The target was a secretion system C-terminal sorting domain from a Chryseobacterium protein. Its binding site was a face of beta strands with an adjoining loop, and the binder was a nanobody of 120 residues.

Target sequence: MSLPNPTIDILNIKTDSKINSVSVVDLTGRKVNVRLDSDKVDVRSLPAGTYLINVETKDGISTEKFIKK

Starting nanobody: QVQLQESGGGLVQAGGSLRLSCAASGSISRIILYGWYRQAPGKQRELLASIFVDGSTTYADSVKDRFTISRDNAKNTVYLQINSLKPEDTAVYYCNSITVTRRGDFEHYWGQGTQVTVSS

In silico complex, binder last:
Amino acid sequence: MSLPNPTIDILNIKTDSKINSVSVVDLTGRKVNVRLDSDKVDVRSLPAGTYLINVETKDGISTEKFIKK
Amino acid sequence: QVQLQESGGGLVQAGGSLRLSCAASGSISRIILYGWYRQAPGKQRELLASIFVDGSTTYADSVKDRFTISRDNAKNTVYLQINSLKPEDTAVYYCNSITVTRRGDFEHYWGQGTQVTVSS
């Protein structure tokens, strides 16, 4: 799984499997709301900063860091 | 399932330095980042610095010139070097870690805090 880093509006998730869900927190662990559309996560509403994302597929959960500009 | 123990606080004169330590034990393989926070009397707890397991760091603007977060993987210990101390830095300093569970939940663990007091 790979993520573009940094990102501005859309985080594109490169994976071989269908993405079932995502969850995103900021560095303090506060959950933030994002919209998932297929393999794209809309991060436009997030303040600039560093975030953690969990990506659920049939193969399990992957955790990645991304930077929003 | 993660225990954090801070140490290294104390009384220091303005302009001085301290190195705070945070020793981690327990289920530490699930930790994805550590953070240092502080809370002064009557103020909200504030995030000062974070270090990710990949070694990258972030800092609050208020401290980025004077504070440095670092990690010793062999000792499972995170440090906060705090330089050029001012009376305004007087606070309890807390270590925090974030883990990810097998179910994909983010969990926080906190130390008990260590007091830093800066005299003029």

On the target, the site included Val25, Thr50, Leu52, Ile53, Asn54, Ile61, Thr63 and Lys65 in strands, and Leu27, Thr28 and Gly29 in the loop. Numbering runs sequentially along each chain, not by an antibody scheme, and residues are the nanobody's unless marked as the target's.

Every structure and binding effect described here was predicted by computation, not measured. Each mutant was built from and compared with the working design, the best so far, which changed only when a mutant outperformed it.

## Mutant 1: Phe52Glu

The model said Phe52Glu greatly weakened the interface. In CDR2, the Phe52 ring had rested against target Leu27, Thr50, Leu52 and Lys65. The mutant had no reliable pose, but a charged carboxylate was probably a poor fit for this largely nonpolar patch, even with a lysine nearby.

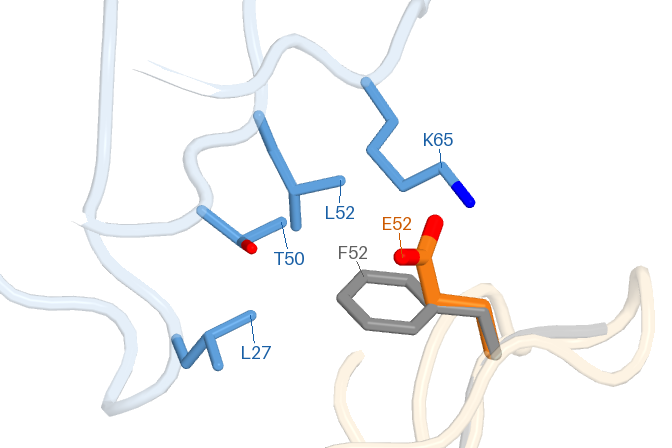
Phe52Glu laid onto the earlier pose near target Leu27, Thr50, Leu52 and Lys65, with the old side chain gray, the new one orange and target residues blue. Each close-up shows one of several predicted models, with close polar atoms joined by dashes; the discussion ignores those that don't recur across predictions.

## Mutant 2: Phe106Pro

With Phe106Pro, the nanobody was predicted to bind more weakly than the working design. Phe106 in CDR3 had covered target Val25, Leu52, Asn54 and Thr63. The new pose was uncertain; proline's short ring probably could not span that surface, and it also restricts the backbone.

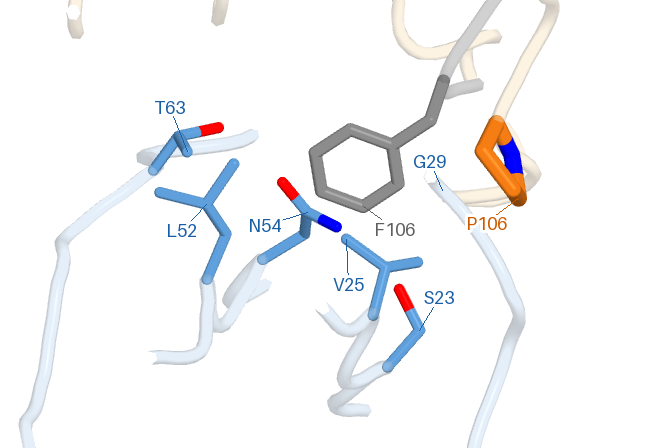
Phe106Pro near target Val25, Leu52, Asn54 and Thr63.

## Mutant 3: Phe106Tyr

In the Phe106Tyr mutant, predicted binding was diminished. Tyrosine kept the ring that had lain over target Val25 and Leu52, yet no dependable pose emerged. Its added hydroxyl may have lacked room or a hydrogen-bond partner.

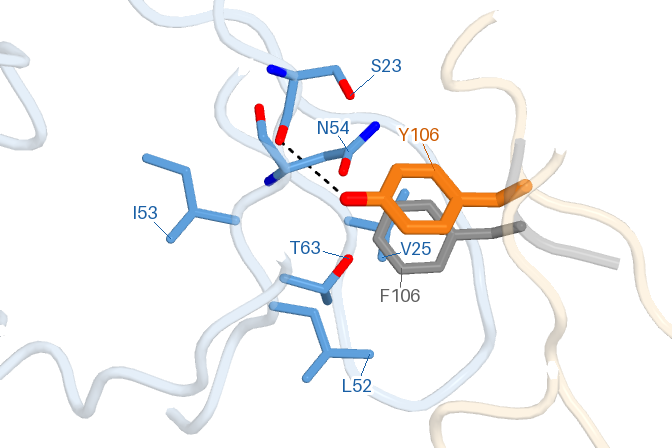
Phe106Tyr near target Val25, Leu52, Ile53, Asn54 and Thr63.

## Mutant 4: Phe52Tyr

According to the model, Phe52Tyr left the interface much weaker. The mutant could not be placed with confidence. One reading is that the patch formed by target Leu27, Thr50, Leu52 and Lys65 suited a plain ring better than one with a polar tip.

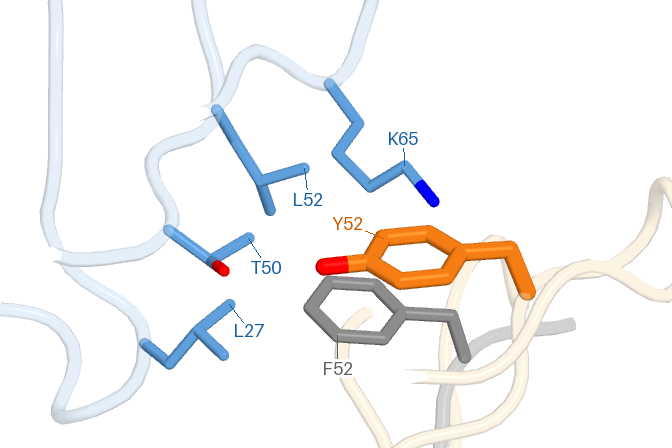
Phe52Tyr near target Leu27, Thr50, Leu52 and Lys65.

## Mutant 5: Phe106Ser

Phe106Ser gave a nanobody expected to bind far more weakly than the working design. Its pose was unresolved, but small, polar serine could hardly replace the ring's cover over target Val25 and Leu52. With proline and tyrosine also falling short, the position appeared to need both bulk and nonpolar character.

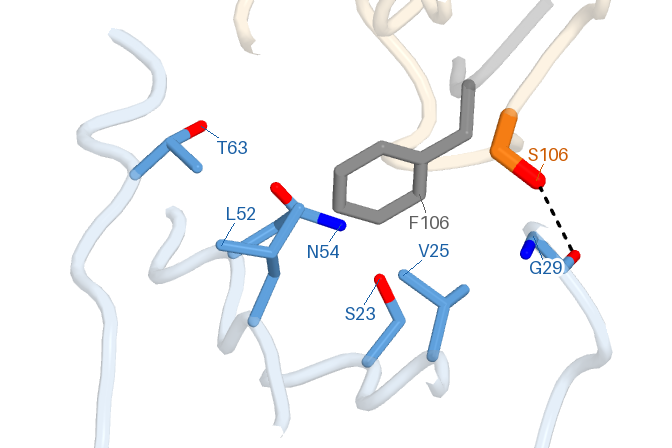
Phe106Ser near target Val25, Leu52, Asn54 and Thr63.

## Mutant 6: Ser56Pro

Ser56Pro sharply diminished predicted binding. Ser56 in CDR2 had formed a hydrogen bond to target Lys65, and the mutant found no convincing pose. Proline lacks the hydroxyl and may also have distorted the loop carrying Phe52 and Asp54.

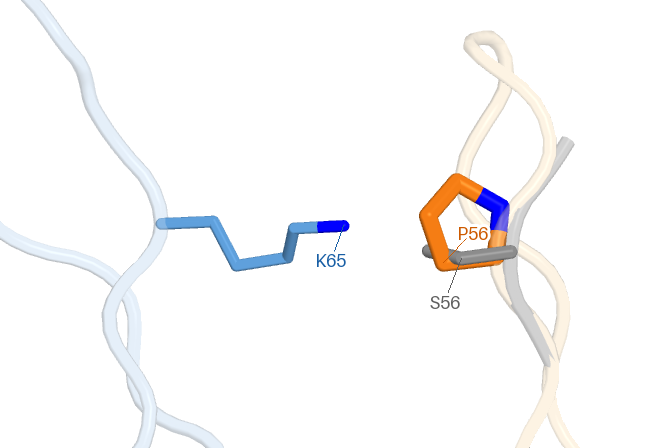
Ser56Pro laid onto the earlier pose beside target Lys65.

## Mutant 7: Ser50Asn

The model indicated that Ser50Asn weakened the interface. Ser50 in CDR2 had only grazed target Leu27, so there was little contact to lose. The new pose was uncertain, though a larger polar group may have crowded that leucine.

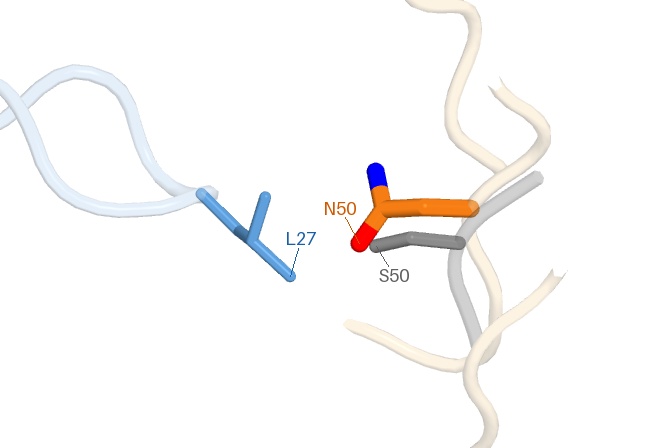
Ser50Asn beside target Leu27.

## Mutant 8: Ser50Glu

The nanobody carrying Ser50Glu was predicted to bind less strongly than the working design. Again, no trustworthy pose emerged. Like asparagine, glutamate is larger than serine and strongly polar, which suggested that the space beside target Leu27 did not welcome such groups.

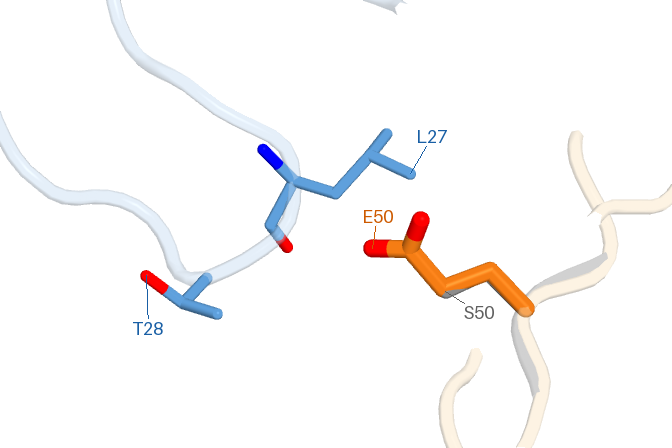
Ser50Glu laid onto the earlier pose near target Leu27 and Thr28.

## Mutant 9: Ile32Leu and Asp54Asn

With Ile32Leu and Asp54Asn together, computed binding was greatly diminished. Ile32 in CDR1 had leaned on target Leu52, while Asp54 in CDR2 had formed a salt bridge with target Lys65. Neutral asparagine cannot make that bridge, and leucine branches differently from isoleucine. Either could have mattered, and the mutant had no reliable pose to consult.

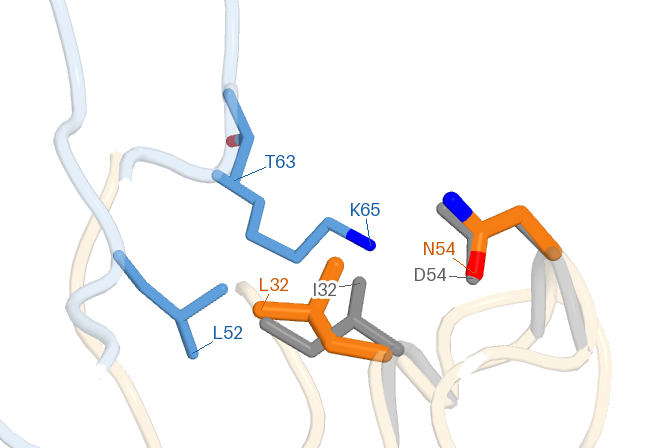
Ile32Leu and Asp54Asn laid onto the earlier pose near target Leu52, Thr63 and Lys65.

## Mutant 10: Ile98Ala and Val100His

The model said Ile98Ala with Val100His severely weakened the interface. In CDR3, Ile98 had brushed the target loop from Leu27 to Gly29, and Val100 had sat against target Thr63. The pose became uncertain. Alanine may have left a gap, or histidine may have been too bulky; the effects could not be separated.

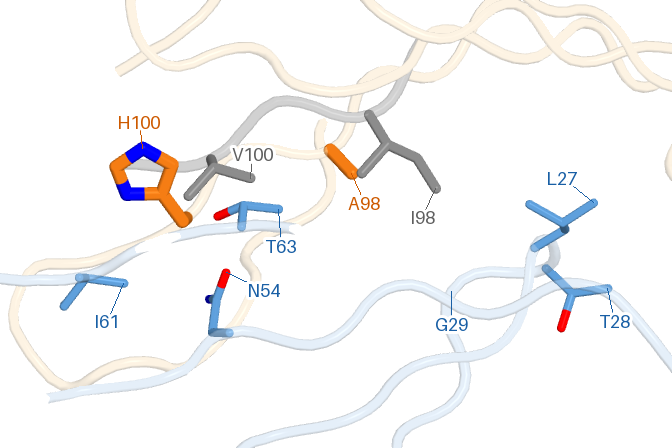
Ile98Ala and Val100His near target Leu27, Thr28, Gly29, Asn54, Ile61 and Thr63.

## Mutant 11: Val100Ser

With Val100Ser, the nanobody was predicted to bind more strongly, and it became the working design. Where valine had simply rested against target Thr63, serine formed hydrogen bonds to target Asn54 and Thr63. Phe106 also gained contact with target Ile53. A small hydroxyl side chain seemed to suit this polar spot, satisfying groups that valine could only cover.

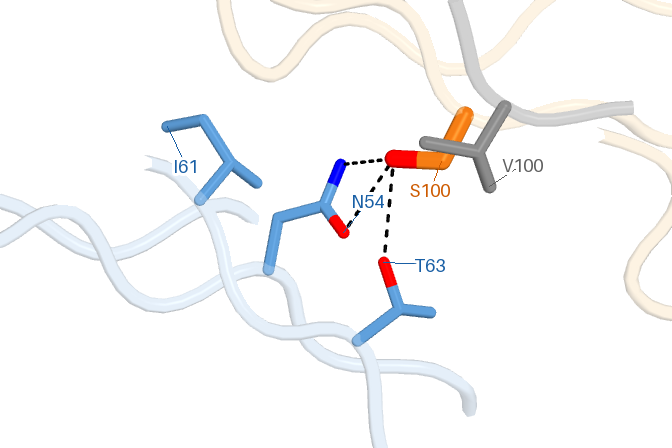
Val100Ser near target Asn54, Ile61 and Thr63.

## Mutant 12: Leu33Pro

In the Leu33Pro mutant, predicted binding was diminished. Proline at this CDR1 position still met target Leu52, but contacts shifted elsewhere. Framework Tyr37 gained a hydrogen bond to the backbone of target Leu27, and Ile98 settled against that leucine. Framework Leu47 moved to it from target Thr28, while Thr58 lost its hold on it. These exchanges did not clearly explain the loss, though proline may have strained CDR1 or covered less surface.

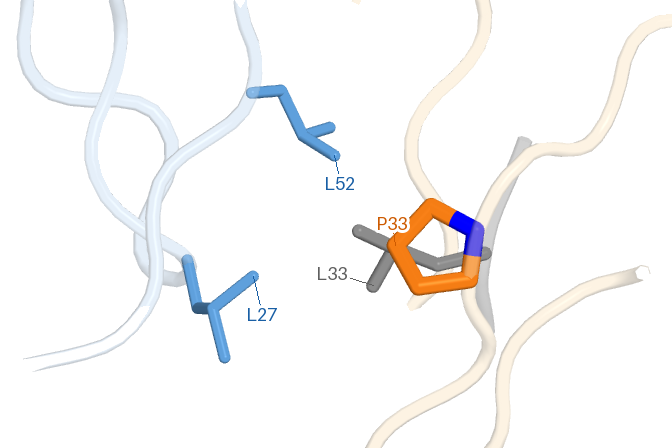
Leu33Pro near target Leu27 and Leu52.

## Mutant 13: His108Thr

The model said His108Thr strengthened the interface, and the replacement was carried forward. By this stage, His108 in CDR3 only skimmed target Thr28, and threonine made similarly light contact with target Thr28 and Gly29.

The clearer changes were nearby. Tyr37 came to rest against target Thr28 and Ile98 against target Gly29. Leu47 switched from target Thr28 to Leu27, although Thr58 loosened from that leucine. The smaller side chain may have let the target loop settle against the framework.

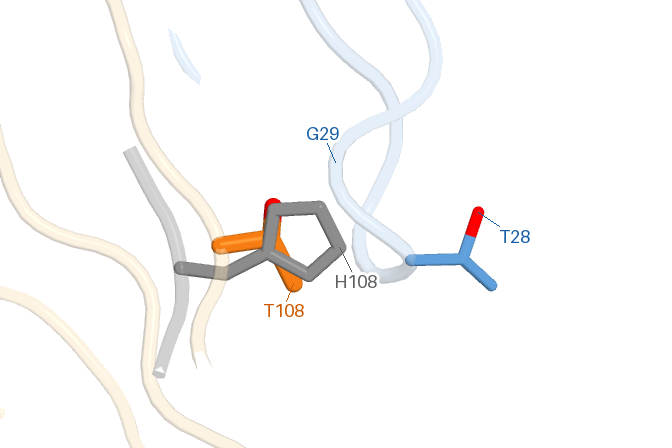
His108Thr near target Thr28 and Gly29.

## Mutant 14: Phe52Tyr

Evaluated in this new background, Phe52Tyr was predicted to bind more weakly than the working design. Tyrosine kept the contacts with target Leu52 and Lys65 but lost target Leu27, which Ile98 picked up. The salt bridge from Asp54 to target Lys65 also disappeared, suggesting that the extra hydroxyl disturbed both the ring's seat and the neighboring charge pair.

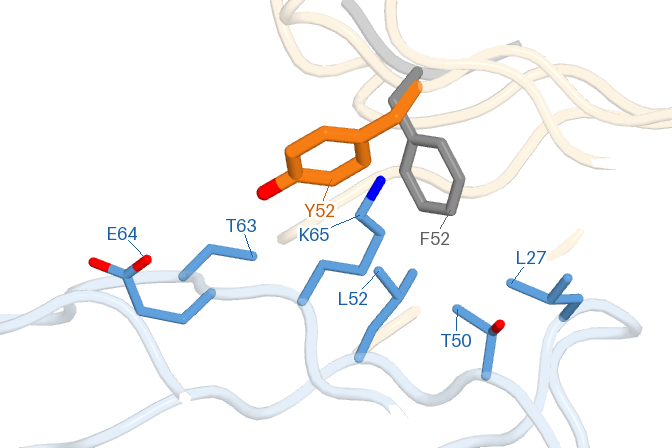
Phe52Tyr near target Leu27, Thr50, Leu52, Thr63, Glu64 and Lys65.

## Mutant 15: Val53Lys

Val53Lys left predicted binding essentially preserved and was not retained. Neither side chain at this CDR2 position made lasting contact with the target, which probably explained why a new charge mattered so little.

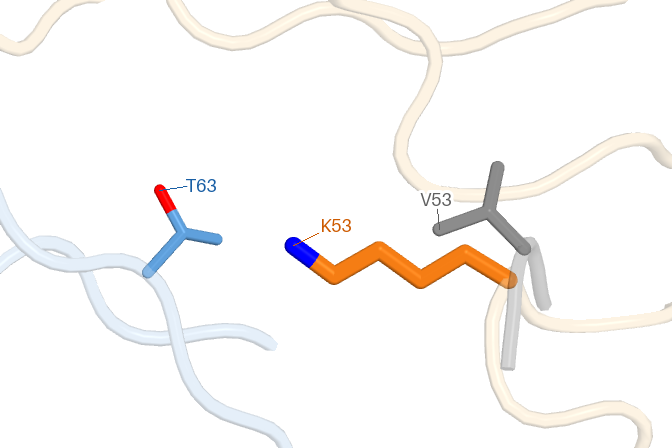
Val53Lys with target Thr63.

## Mutant 16: Leu33Gly and Thr101Ala

In the model, Leu33Gly with Thr101Ala made the interface far weaker. Glycine gave up the contact with target Leu52, while position 101 in CDR3 had no steady contact before or after. Ile32 lost target Thr63, Ile98 traded target Gly29 for Leu27, and the Asp54 salt bridge broke.

A new hydrogen bond from Asn96 to the backbone of target Leu27 and a contact between Trp110 and target Thr28 did not compensate. Losing the leucine was a plausible cause, consistent with Leu33Pro, but Thr101Ala could have contributed.

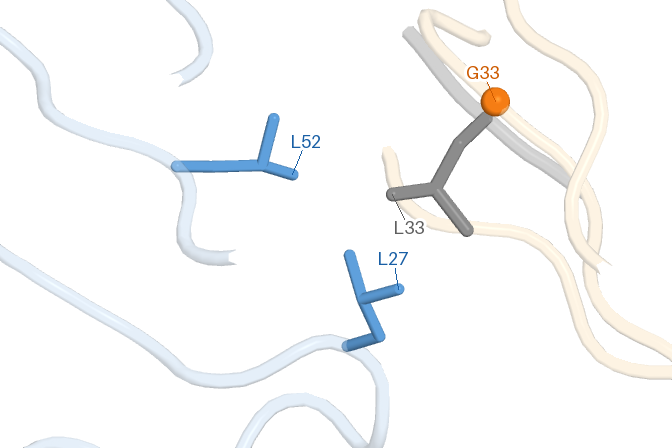
Leu33Gly near target Leu27 and Leu52.

## Mutant 17: Arg102Tyr

The Arg102Tyr nanobody was expected to bind about as strongly as the working design, which stayed unchanged. Arginine and tyrosine alike only brushed target Ile61, so this part of CDR3 seemed too peripheral for an aromatic ring to help.

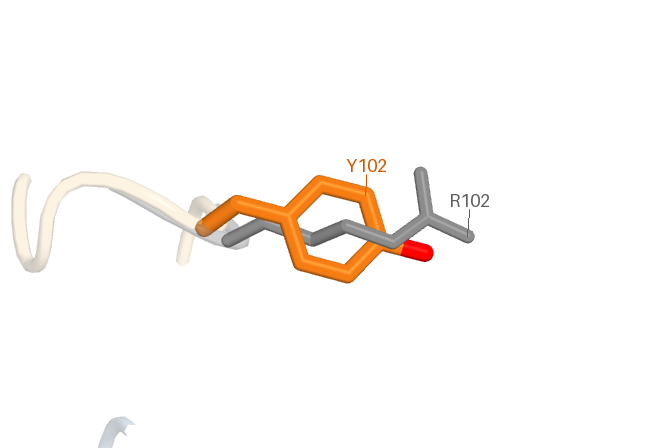
Arg102Tyr, with no target residue close enough to be drawn.

## Mutant 18: Arg103Ser

In the Arg103Ser mutant, predicted binding was roughly preserved, and the replacement was not adopted. Both residues made only glancing contact with target Ile61. Arginine's length and charge apparently contributed little here.

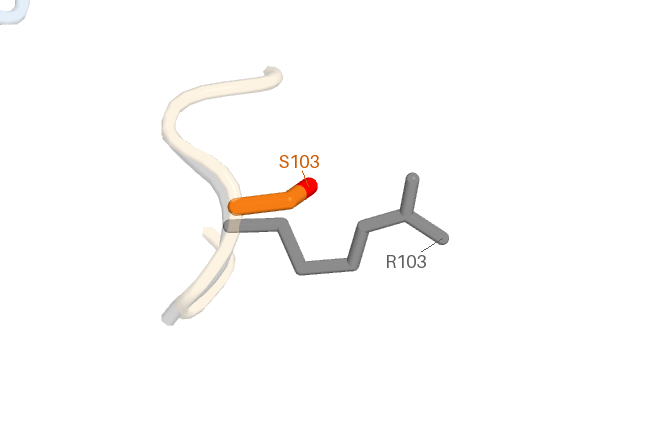
Arg103Ser, with no target residue close enough to be drawn.

## Mutant 19: Ile32Ala and Thr58Ile

The model said Ile32Ala with Thr58Ile strengthened the interface, and both entered the working design. Alanine kept the contact with target Leu52 but no longer reached target Thr63. In CDR2, isoleucine sat against target Leu27 and Thr50, which threonine had only grazed. Leu33 also gained target Leu27, Ile98 gained target Thr28, and Asp105 formed a backbone hydrogen bond to target Asn54.

Isoleucine's larger nonpolar surface plausibly suited target Leu27, and alanine may have allowed a closer approach. Neither was tested alone, so the credit belonged to the pair.

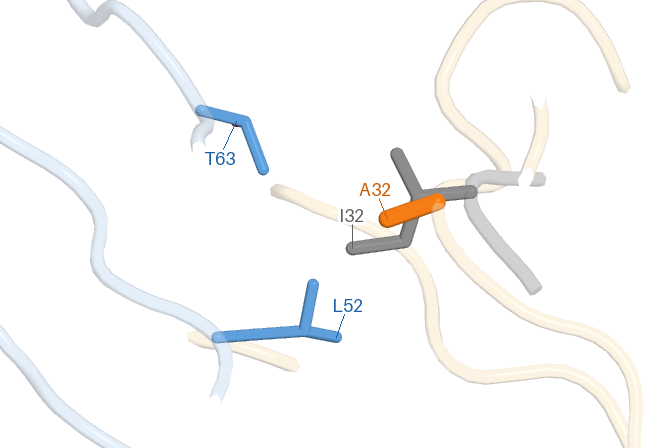
Ile32Ala near target Leu52 and Thr63.

## The resulting design

The best design overall carried Ile32Ala, Thr58Ile, Val100Ser and His108Thr. It was predicted to bind far better than the starting nanobody, with a confidently modelled interface.

Final nanobody: QVQLQESGGGLVQAGGSLRLSCAASGSISRIALYGWYRQAPGKQRELLASIFVDGSTIYADSVKDRFTISRDNAKNTVYLQINSLKPEDTAVYYCNSITSTRRGDFETYWGQGTQVTVSS

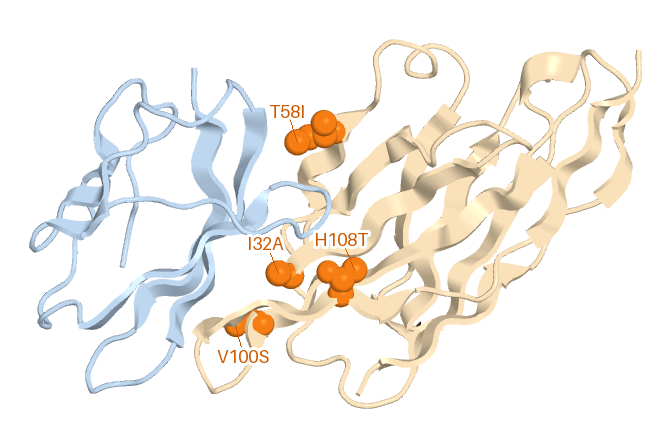
The whole final complex, with the target pale blue, the nanobody pale orange and side chains that differ from the start as orange spheres.

## What this target wants from a binder

The predictions favored nonpolar cover over target Val25, Leu27 and Leu52. Phenylalanine at nanobody positions 52 and 106 outperformed every alternative tried, including tyrosine. Leucine suited position 33, and alanine at 32 with isoleucine at 58 worked as a pair. Tyr37, Leu47 and Ile98 cradled the target loop, with threonine preferred to histidine at nearby position 108.

Around that core, the predictions favored well-placed polar partners: a small hydroxyl at 100 for target Asn54 and Thr63, backbone hydrogen bonds from Gly104 and Asp105 to target Asn54, and an acidic residue at 54 for target Lys65. Positions 53, 102 and 103 each tolerated a very different side chain without benefit.

The changes to avoid, by these predictions, were proline at 33, 56 or 106, larger polar residues at 50, and added polarity or lost bulk at either phenylalanine. Mutants that lost the salt bridge to target Lys65 also fared worse, although that loss always came with other changes.